# Substitutions in a nanobody against a META domain-containing protein from unclassified Algoriphagus

Target sequence: MAKNPDPKLRLTNIWKVLKVGNIENPKDYKSGEALAFEFDASAKTYFGNAGCNTIRGAIKENDGERLLLGPGMSTMMACPNMEAENEIKQALEAARSYQIQSNTLSLQDSVGNTLMTFQAID

Starting nanobody (numbered sequentially along the chain, as is the target): EVQLVESGGGVVQPGGSLRLSCVASRIIVEDTFMAWYRQTPGNQRDWLATIFRIGKSLYADSVKGRFTVSRDNAKNTVYLQMNSLRPEDTALYYCRDKLRDYWGQGTLVTVSS

Predicted structure:
Amino acid sequence: MAKNPDPKLRLTNIWKVLKVGNIENPKDYKSGEALAFEFDASAKTYFGNAGCNTIRGAIKENDGERLLLGPGMSTMMACPNMEAENEIKQALEAARSYQIQSNTLSLQDSVGNTLMTFQAID
Amino acid sequence: EVQLVESGGGVVQPGGSLRLSCVASRIIVEDTFMAWYRQTPGNQRDWLATIFRIGKSLYADSVKGRFTVSRDNAKNTVYLQMNSLRPEDTALYYCRDKLRDYWGQGTLVTVSS
């Protein structure tokens, strides 16, 4: 059987947002699109839909547990409801570690509080 | 400039199938997130499916199991295979490059008996 995979490469996937703050299963406000993020540990990039706008940026640090994301570049649309997008932006900026359990990714802040959860898509 | 050209729309009976194509120029479809939407008059564009750079796909609940997004990197083309079509699938269908926010002009699908 193959050797244990490098833990930091498990982050490479497409991750559908399950929860951010108190918001469950958020969607794109206009189109109803599920919010999903691609993290690419090899390219050291992330890209996703935050609700109203898309956001992309760099993965500055990833050792399989520690995580630091660079500032996000986003499109600049204004929408009547920006709550999910603001929570997602704040969570990405505050993320300092992550855990992957089965198909669930959790981002945590510097003190260990969960900021966002995601599920891997198939 | 970037161009996305949808084709394959037409008139089909309920239960029928169609395959839509989105031919891209001046972008590489495998280097971006490509998505399909549809729109009826007076309504916002509804998201249907996204194909991501690594080839995984995500679907709206309303079309999951009936629609399949795919891509042919050699032809720089994204497809939407639509099966088990229903009258409520009648719409103008658009493809979109989500990274650069470019849209095609759309292709009309009419499902009627």
């Amino acid at each position: 059987m193959a050797k244990n995979p490098d833990p930091k490469l498990r982050l490479t996937n497409i991750w559908k947002v399950l929860k951010v703050g108190n918001i469950e299963n958020p969607k794109d406000y206009k189109s109803g699109e599920a919010l999903a993020f691609e993290f690419d540990a090899s390219a050291k990039t992330y890209f996703g839909n935050a609700g109203c706008n898309t956001i992309r940026g760099a993965i500055k640090e990833n050792d399989g547990e520690r995580l630091l994301l660079g500032p996000g570049m986003s499109t600049m649309m204004a929408c009547p409801n920006m709550e999910a997008e603001n929570e997602i932006k704040q969570a990405l900026e505050a993320a300092r570690s992550y855990q992957i359990q089965s198909n669930t990714l959790s981002l945590q802040d510097s003190v260990g509080n969960t900021l966002m959860t995601f599920q891997a898509i198939d | 400039e970037v161009q996305l050209v949808e084709s394959g729309g037409g008139v089909v009976q309920p239960g029928g199938s169609l395959r839509l194509s989105c031919v891209a120029s001046r972008i590489i479809v495998e280097d971006t997130f490509m998505a399909w939407y549809r729109q009826t008059p007076g309504n916002q564009r509804d998201w249907l499916a996204t194909i991501f750079r690594i080839g995984k796909s995500l679907y709206a609940d309303s079309v999951k199991g009936r629609f399949t997004v795919s891509r042919d990197n050699a032809k720089n083309t994204v497809y939407l295979q639509m099966n088990s079509l229903r009258p409520e699938d009648t719409a103008l269908y658009y493809c979109r490059d989500k990274l650069r926010d470019y849209w095609g002009q759309g292709t009309l699908v009419t499902v009627s008996s």

All structures and binding outcomes described here were estimated by computation, and none was measured.

## Trial 1: p.Arg53Tyr

With p.Arg53Tyr, predicted binding deteriorated sharply relative to the baseline, which was the starting nanobody. Binder Arg53, in CDR2, had formed a salt bridge with Glu38 on a target strand. The variant could not be placed reliably on the target. Tyrosine carries no positive charge, so loss of this pairing was a likely cause. The baseline was retained.

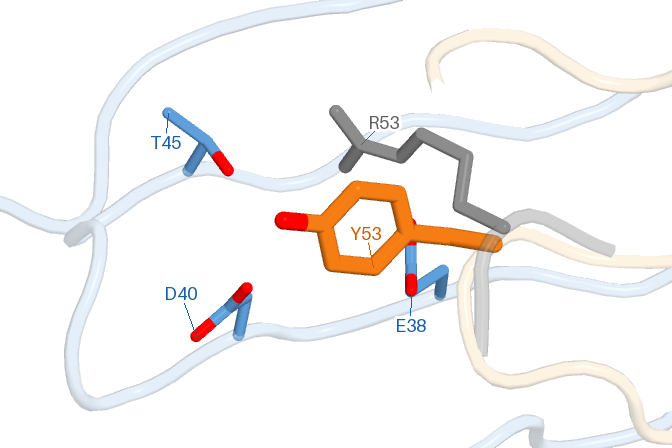
Close-up of p.Arg53Tyr overlaid on the baseline pose, with the old side chain in gray, the new one in orange and target Glu38, Asp40 and Thr45 in blue. Here and below, any dashes link polar atoms that lie close in one sampled model; the text goes by what most predictions agree on, which may be fewer bonds.

## Trial 2: p.Phe52Tyr and p.Ile54Ala

With p.Phe52Tyr and p.Ile54Ala included, the binder was predicted to fall far short of the baseline. In CDR2, Phe52 had rested against target Ile14, Ala36 and Ile121, and Ile54 against Ile14. No dependable complex was obtained. Either an added hydroxyl or a shortened side chain could have disturbed this nonpolar patch. Neither substitution was kept.

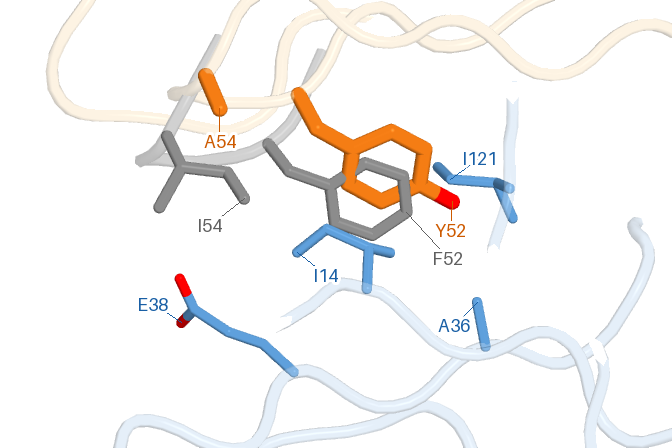
Close-up of p.Phe52Tyr and p.Ile54Ala with target Ile14, Ala36, Glu38 and Ile121.

## Trial 3: p.Phe33His and p.Ile54Val

In this binder, p.Phe33His and p.Ile54Val boosted predicted binding. Phe33, in CDR1, had lain against target Glu38 and Phe47. His33 kept the Phe47 contact and formed a hydrogen bond to Glu38, while the smaller Val54 still reached target Ile14.

Histidine offers both a flat ring and a hydrogen-bond donor, which plausibly suited a site where an aromatic residue adjoins a carboxylate. The two substitutions were not tested separately, and both entered the baseline.

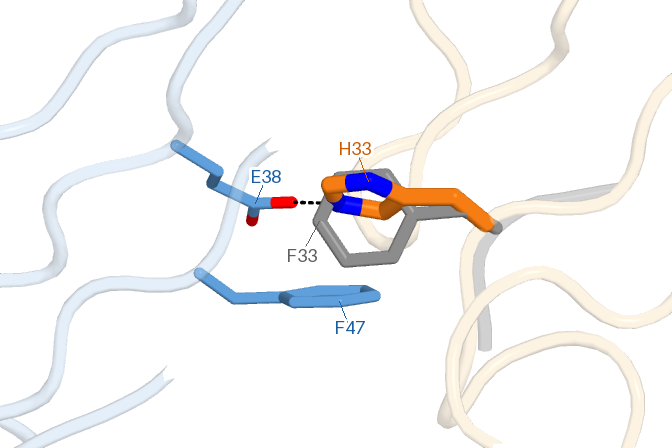
Close-up of p.Phe33His with target Glu38 and Phe47.

## Trial 4: p.Thr32Ile and p.Lys56Tyr

Under p.Thr32Ile and p.Lys56Tyr, the interface was predicted to become much weaker. Thr32, in CDR1, had only grazed target Phe47. Lys56, in CDR2, had hydrogen-bonded to target Asn13 and the Ile121 backbone while lying along Ile14 and Ile121. The variant's position on the target was uncertain. Lys56 had more to lose, which made its replacement the likelier cause, and the baseline stood.

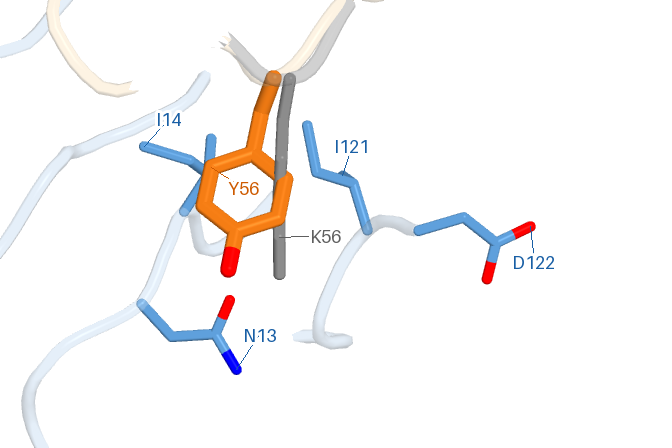
Close-up of p.Lys56Tyr overlaid on the baseline pose, with target Asn13, Ile14, Ile121 and Asp122.

## Trial 5: p.His33Tyr and p.Arg53Tyr

The binder was modified through p.His33Tyr and p.Arg53Tyr, and its predicted affinity fell steeply. Both original residues had engaged target Glu38, His33 by a hydrogen bond and Arg53 by a salt bridge. No credible binding mode emerged. Two bulky, neutral rings probably served the carboxylate poorly, although the share due to Tyr33 was unknown. The pair was discarded.

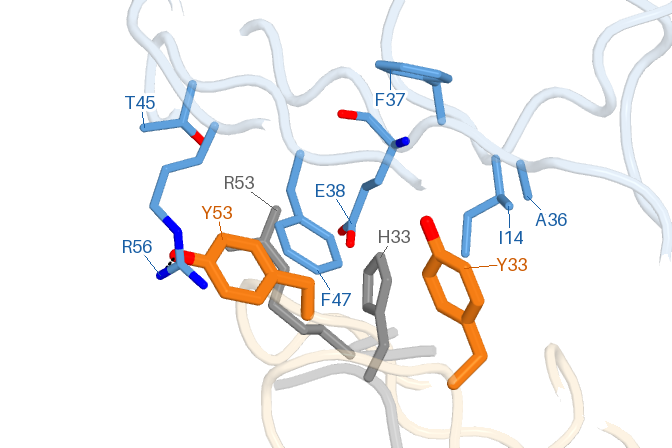
Close-up of p.His33Tyr and p.Arg53Tyr with target residues including Glu38, Thr45 and Phe47.

## Trial 6: p.Arg53Tyr

For p.Arg53Tyr alone, now on the baseline carrying His33 and Val54, predicted binding again deteriorated severely. Arg53 had lain against target Glu38 as well as pairing with its charge, and the variant could not be positioned with confidence. Retaining His33 evidently did not compensate for losing the arginine, which stayed in the baseline.

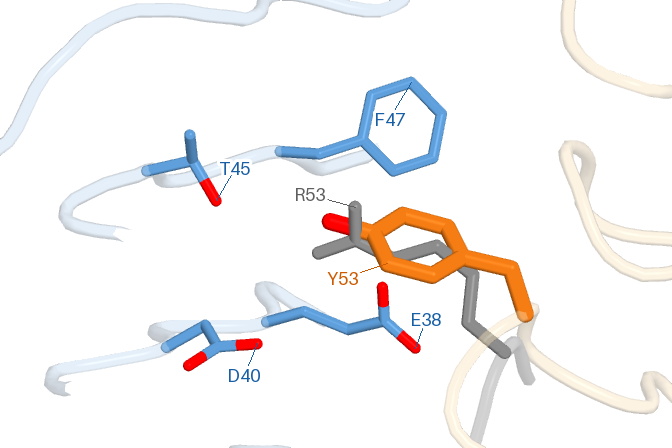
Close-up of p.Arg53Tyr with target Glu38, Asp40, Thr45 and Phe47.

## Trial 7: p.Leu58Lys and p.Asp101Ser

Carrying p.Leu58Lys and p.Asp101Ser, the binder was expected to underperform the baseline by a wide margin. Leu58, in CDR2, had contacted target Ile121, whereas Asp101, in CDR3, had only brushed target Thr75 and Met77. The modelled complex was unreliable. A charge placed beside an isoleucine may have been unfavorable, but an effect of Ser101 could not be excluded. Neither was adopted.

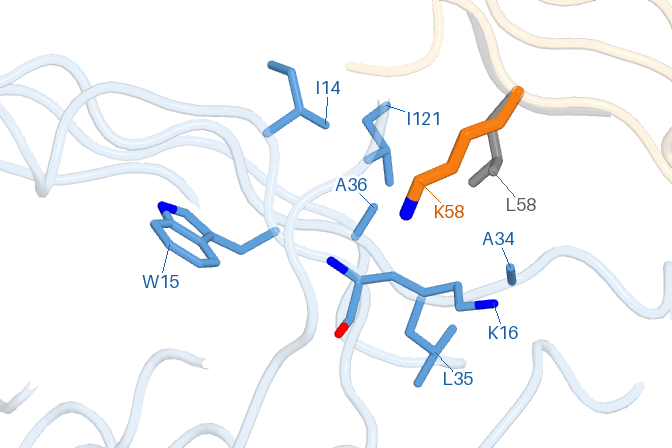
Close-up of p.Leu58Lys overlaid on the baseline pose, with target residues including Lys16, Ala34, Ala36 and Ile121.

## Trial 8: p.His33Lys and p.Lys56Trp

Together, p.His33Lys and p.Lys56Trp greatly reduced predicted binding, and no trustworthy pose was found. Lysine at binder position 33 could in principle pair with target Glu38, but it lacked the ring that had met Phe47. At position 56, a rigid tryptophan was unlikely to reproduce lysine's hydrogen bonds to target Asn13 and the Ile121 backbone. The baseline was unchanged.

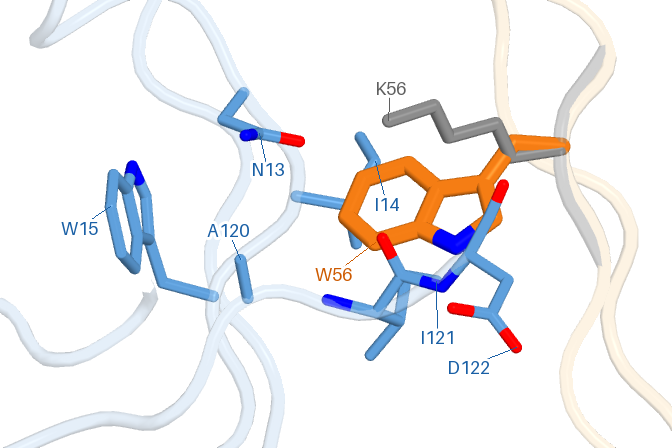
Close-up of p.Lys56Trp overlaid on the baseline pose, with target residues including Asn13, Ile14, Ile121 and Asp122.

## Trial 9: p.Leu99Trp

Under p.Leu99Trp, the modelled interface became much stronger. Leu99, in CDR3, had touched target Phe47 and Arg56. Trp99 kept those contacts and extended to target Thr54 and Ile55 on a strand and to Met73 and Ser74 in a loop. Binder Arg53 also gained contact with Phe47.

The broad indole ring appeared to cover a surface that leucine had left largely unused. Because this was a single substitution, the gain could be assigned to it, and Trp99 joined the baseline.

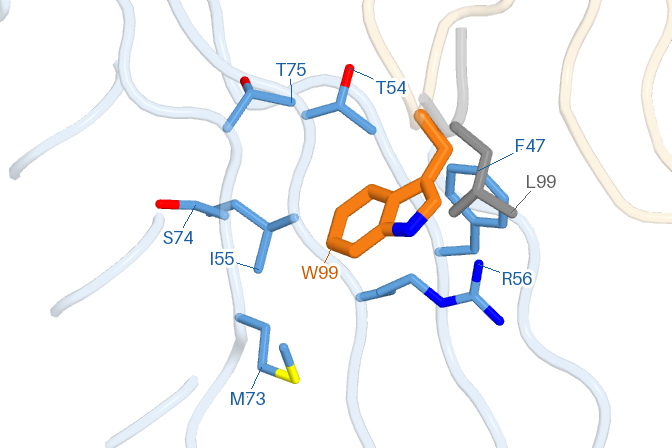
Close-up of p.Leu99Trp with target Phe47, Thr54, Ile55, Arg56, Met73, Ser74 and Thr75.

## Trial 10: p.Lys98His and p.Asp101Tyr

After CDR3 was modified through p.Lys98His and p.Asp101Tyr, predicted affinity fell markedly. Lys98 had formed a salt bridge with target Glu33 and, through its backbone, a hydrogen bond to target Thr54. His98 kept only a hydrogen bond to Glu33. Tyr101 made fuller contact with target Met77 than aspartate had.

Elsewhere, binder His33 lost its hydrogen bond to target Glu38, and Arg53 lost its backbone hydrogen bond and close fit to the same residue. The added Met77 contact apparently could not offset weaker ties to both glutamates, and the pair was dropped.

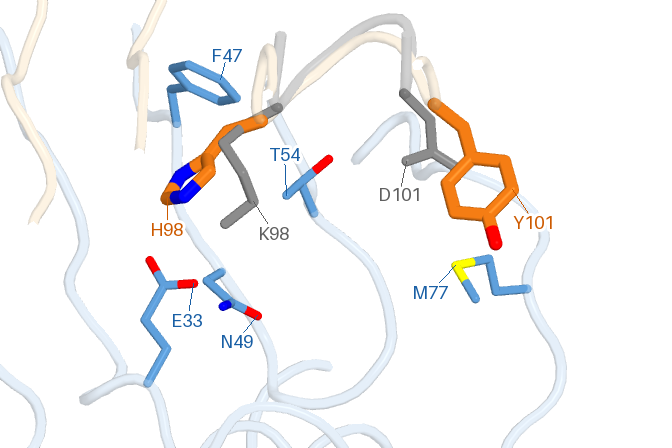
Close-up of p.Lys98His and p.Asp101Tyr with target Glu33, Phe47, Asn49, Thr54 and Met77.

## Trial 11: p.Lys56Tyr

With p.Lys56Tyr alone, predicted binding was far poorer than that of the baseline. Binder Lys56 had hydrogen-bonded to target Asn13 and lain along Ile14 and Ile121, and the variant gave no reliable placement. Tyrosine here was thus damaging without the accompanying p.Thr32Ile of trial 4. The site seemed to need a flexible chain with a positively charged tip, and lysine was retained.

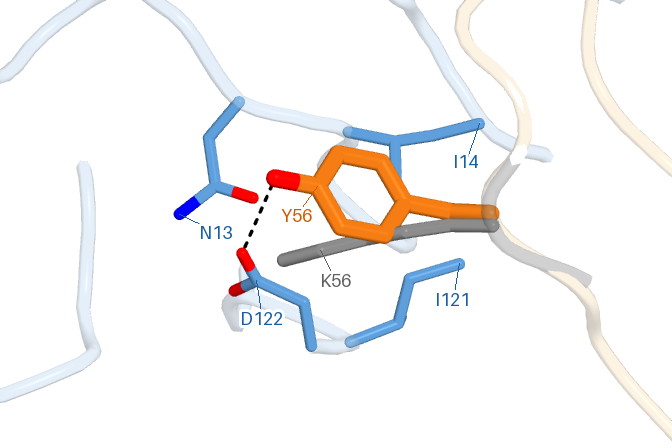
Close-up of p.Lys56Tyr with target Asn13, Ile14, Ile121 and Asp122.

## Trial 12: p.Phe52Arg and p.Asp101Gly

With p.Phe52Arg and p.Asp101Gly included, the binder was predicted to trail the baseline by a long way. Phe52 had contacted target Ile14, Ala36, Glu38 and Ile121, while Asp101 had scarcely reached Met77. The binding mode could not be established. Despite the nearby glutamate, arginine may have been a poor match for this mostly nonpolar patch, and glycine may have loosened CDR3. Both were set aside.

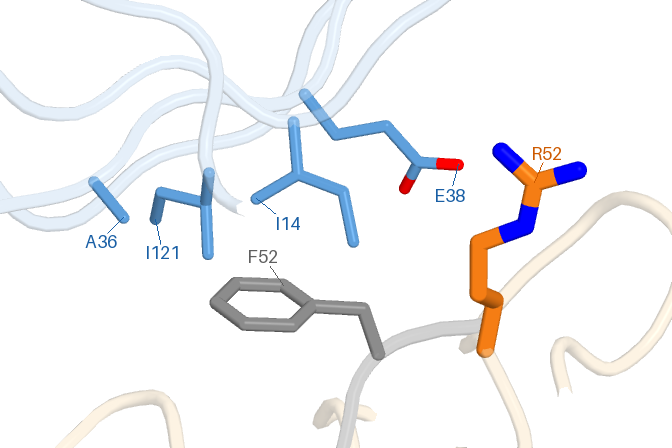
Close-up of p.Phe52Arg with target Ile14, Ala36, Glu38 and Ile121.

## Trial 13: p.Lys56Arg and p.Ser57Ala

In CDR2, p.Lys56Arg and p.Ser57Ala enhanced predicted binding. Binder Arg56 preserved the hydrogen bond to target Asn13 and the contacts with Ile14 and Ile121, and added hydrogen bonds to the backbone of Ile121 and Asp122. Ala57, like serine, only skimmed Ile121. Framework Tyr37 also settled against target Glu33.

Arginine's guanidinium group can donate hydrogen bonds in several directions, which plausibly suited the exposed backbone at the target's C-terminal end. Its effect was not separated from that of Ala57, and both were carried forward.

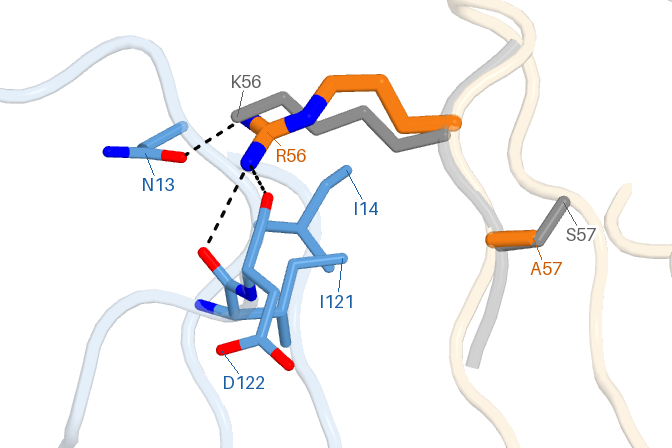
Close-up of p.Lys56Arg and p.Ser57Ala with target Asn13, Ile14, Ile121 and Asp122.

## Trial 14: p.Leu58Met

Under p.Leu58Met, the predicted interface was neither appreciably stronger nor weaker. Binder Leu58 had contacted target Ile121, and Met58 also reached Lys16, Ala34 and Ala36. However, binder Tyr37 no longer rested against target Glu33, and binder Arg56 lost its hydrogen bond to the Asp122 backbone. The gains and losses may have cancelled, and leucine remained in the baseline.

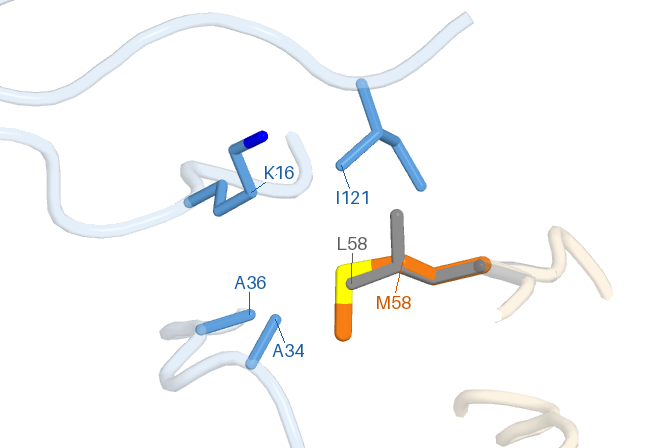
Close-up of p.Leu58Met with target Lys16, Ala34, Ala36 and Ile121.

## Trial 15: p.Phe52Leu and p.Val54Thr

The binder was altered through p.Phe52Leu and p.Val54Thr, and its computed affinity dropped sharply, with no dependable pose. Phe52 had covered target Ile14, Ala36 and Glu38, and the smaller leucine may have filled that surface less well. Val54 had hydrogen-bonded to Glu38 through its backbone, which threonine could also do, so the contacts did not explain any effect at that position. Neither was kept.

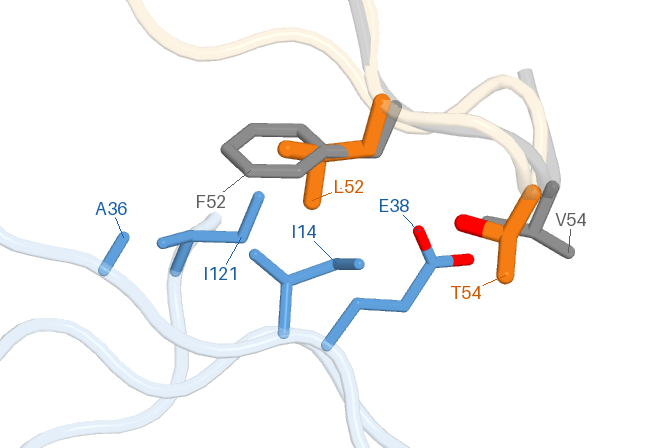
Close-up of p.Phe52Leu and p.Val54Thr overlaid on the baseline pose, with target Ile14, Ala36, Glu38 and Ile121.

## Trial 16: p.Arg53Tyr and p.Arg56Trp

For p.Arg53Tyr with p.Arg56Trp, predicted binding deteriorated greatly, and the complex was poorly defined. In this baseline, binder Arg53 paired with target Glu38, hydrogen-bonded to Thr45 and contacted Phe47, although it lay near the like-charged target Arg56. Any relief of that repulsion was apparently outweighed by losing those interactions, the hydrogen bonds of binder Arg56 to target Asn13, Ile121 and Asp122, or both. The two arginines were retained.

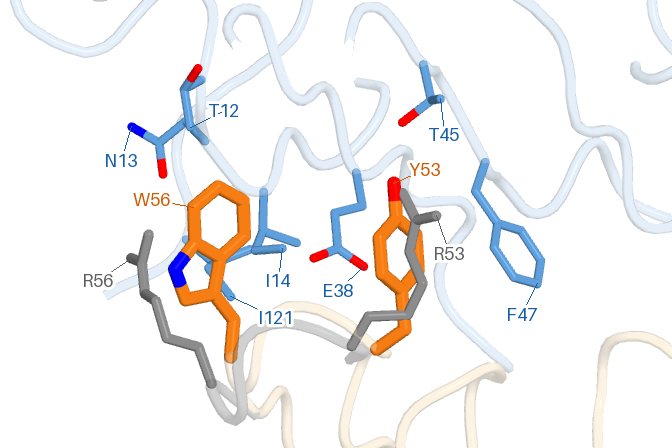
Close-up of p.Arg53Tyr and p.Arg56Trp overlaid on the baseline pose, with target residues including Asn13, Ile14, Glu38, Thr45, Phe47 and Ile121.

## Trial 17: p.His33Asn and p.Arg53Asn

Bearing p.His33Asn and p.Arg53Asn, the binder was expected to perform far below the baseline. Both original residues had engaged target Glu38 and Phe47, and the variant could not be placed with any certainty. Asparagine can donate hydrogen bonds, but it lacks histidine's ring and arginine's reach and charge. Polarity alone therefore seemed insufficient at this site, and the baseline stood.

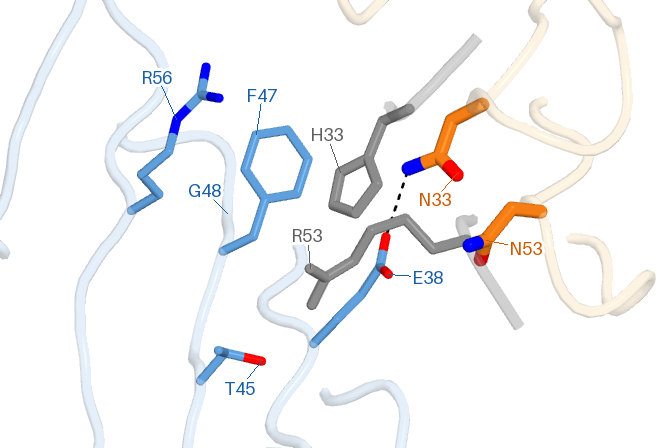
Close-up of p.His33Asn and p.Arg53Asn with target Glu38, Thr45, Phe47, Gly48 and Arg56.

## Trial 18: p.Val54Asn and p.Leu58Phe

In this binder, p.Val54Asn and p.Leu58Phe strongly reduced predicted binding and left no credible pose. A rigid phenylalanine may have fitted beside target Ile121 less readily than leucine or methionine. Alternatively, asparagine may have changed the shape of CDR2 where the Val54 backbone had bonded to target Glu38. The causes could not be separated, and both substitutions were discarded.

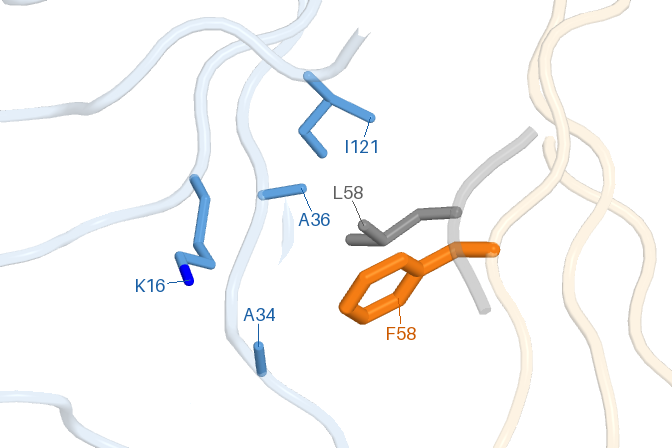
Close-up of p.Leu58Phe with target Lys16, Ala34, Ala36 and Ile121.

## Trial 19: p.Phe52Tyr and p.Trp99Met

Under p.Phe52Tyr and p.Trp99Met, the interface was predicted to weaken greatly. Tyr52 touched target Ile14 and Ile121 but lost phenylalanine's contacts with Ala36 and Glu38. Met99 kept Phe47 and formed a backbone hydrogen bond to target Arg56, but gave up Thr54, Ile55 and the Met73–Thr75 loop.

Binder Thr50 gained a hydrogen bond to target Glu33, and binder Arg56 gained side-by-side contact with Asp122. Against this, binder Arg53 lost its backbone hydrogen bond to Glu38 and its bond to Thr45, and Tyr37 no longer rested on Glu33. Given trial 9, removal of the indole probably contributed, although Tyr52 may have too. The baseline was retained.

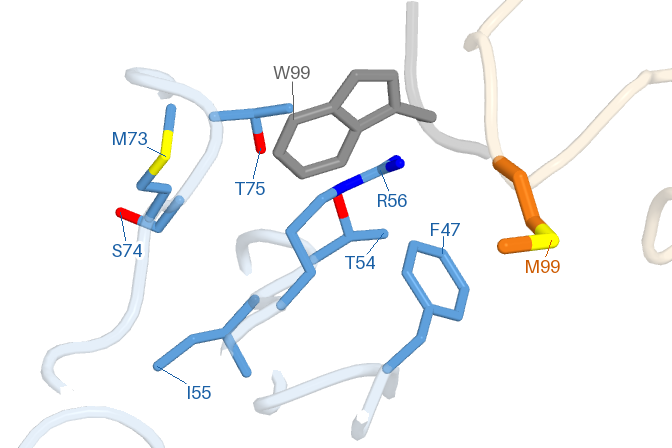
Close-up of p.Trp99Met with target Phe47, Thr54, Ile55, Arg56, Met73, Ser74 and Thr75.

## Final design

The best design was the baseline established in trial 13, carrying p.Phe33His, p.Ile54Val, p.Lys56Arg, p.Ser57Ala and p.Leu99Trp. It was predicted to bind far better than the starting nanobody, and its interface was modelled with confidence.

Final sequence: EVQLVESGGGVVQPGGSLRLSCVASRIIVEDTHMAWYRQTPGNQRDWLATIFRVGRALYADSVKGRFTVSRDNAKNTVYLQMNSLRPEDTALYYCRDKWRDYWGQGTLVTVSS

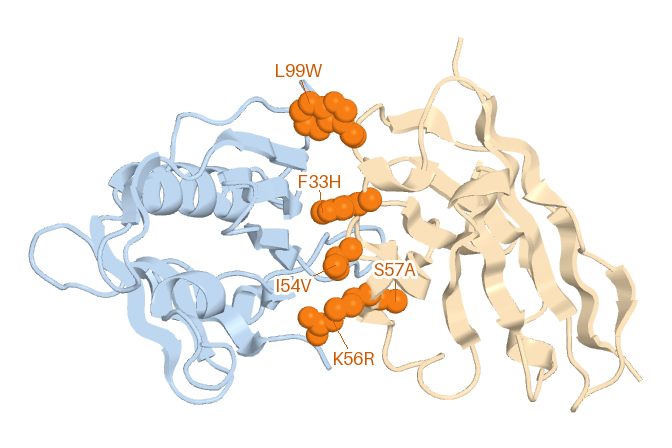
The whole final complex, with the target in pale blue, the binder in pale orange and the side chains that differ from the start as orange spheres.

## What the predictions favored

Around target Glu38 and Phe47, the predictions favored arginine at binder position 53, supported by a hydrogen-bonding ring, histidine, at 33. They favored tryptophan at 99 to span Phe47, the Thr54–Arg56 strand and the Met73–Thr75 loop, the only gain traced to a single substitution. At 56 they favored a long, positively charged donor for target Asn13 and the Ile121–Asp122 backbone, with arginine in the best design.

Near target Ile14, Ala36 and Ile121, the preferred binder residues were nonpolar: phenylalanine at 52, valine at 54, and leucine or methionine at 58. Binder Lys98 supplied a salt bridge to target Glu33. Framework Tyr37, Gln44 and Trp47 held the target's Lys30–Ala34 loop, and framework Lys64 paired with Asp122, although none of these framework residues was varied.

The clearest substitutions to avoid were tyrosines at binder positions 53 and 56, each of which sharply lowered predicted binding on its own. Replacing Phe52, His33, Val54, Lys98, Trp99 or Asp101, or putting lysine or phenylalanine at 58, was also disfavored, but only in paired substitutions, so the individual effects remained uncertain.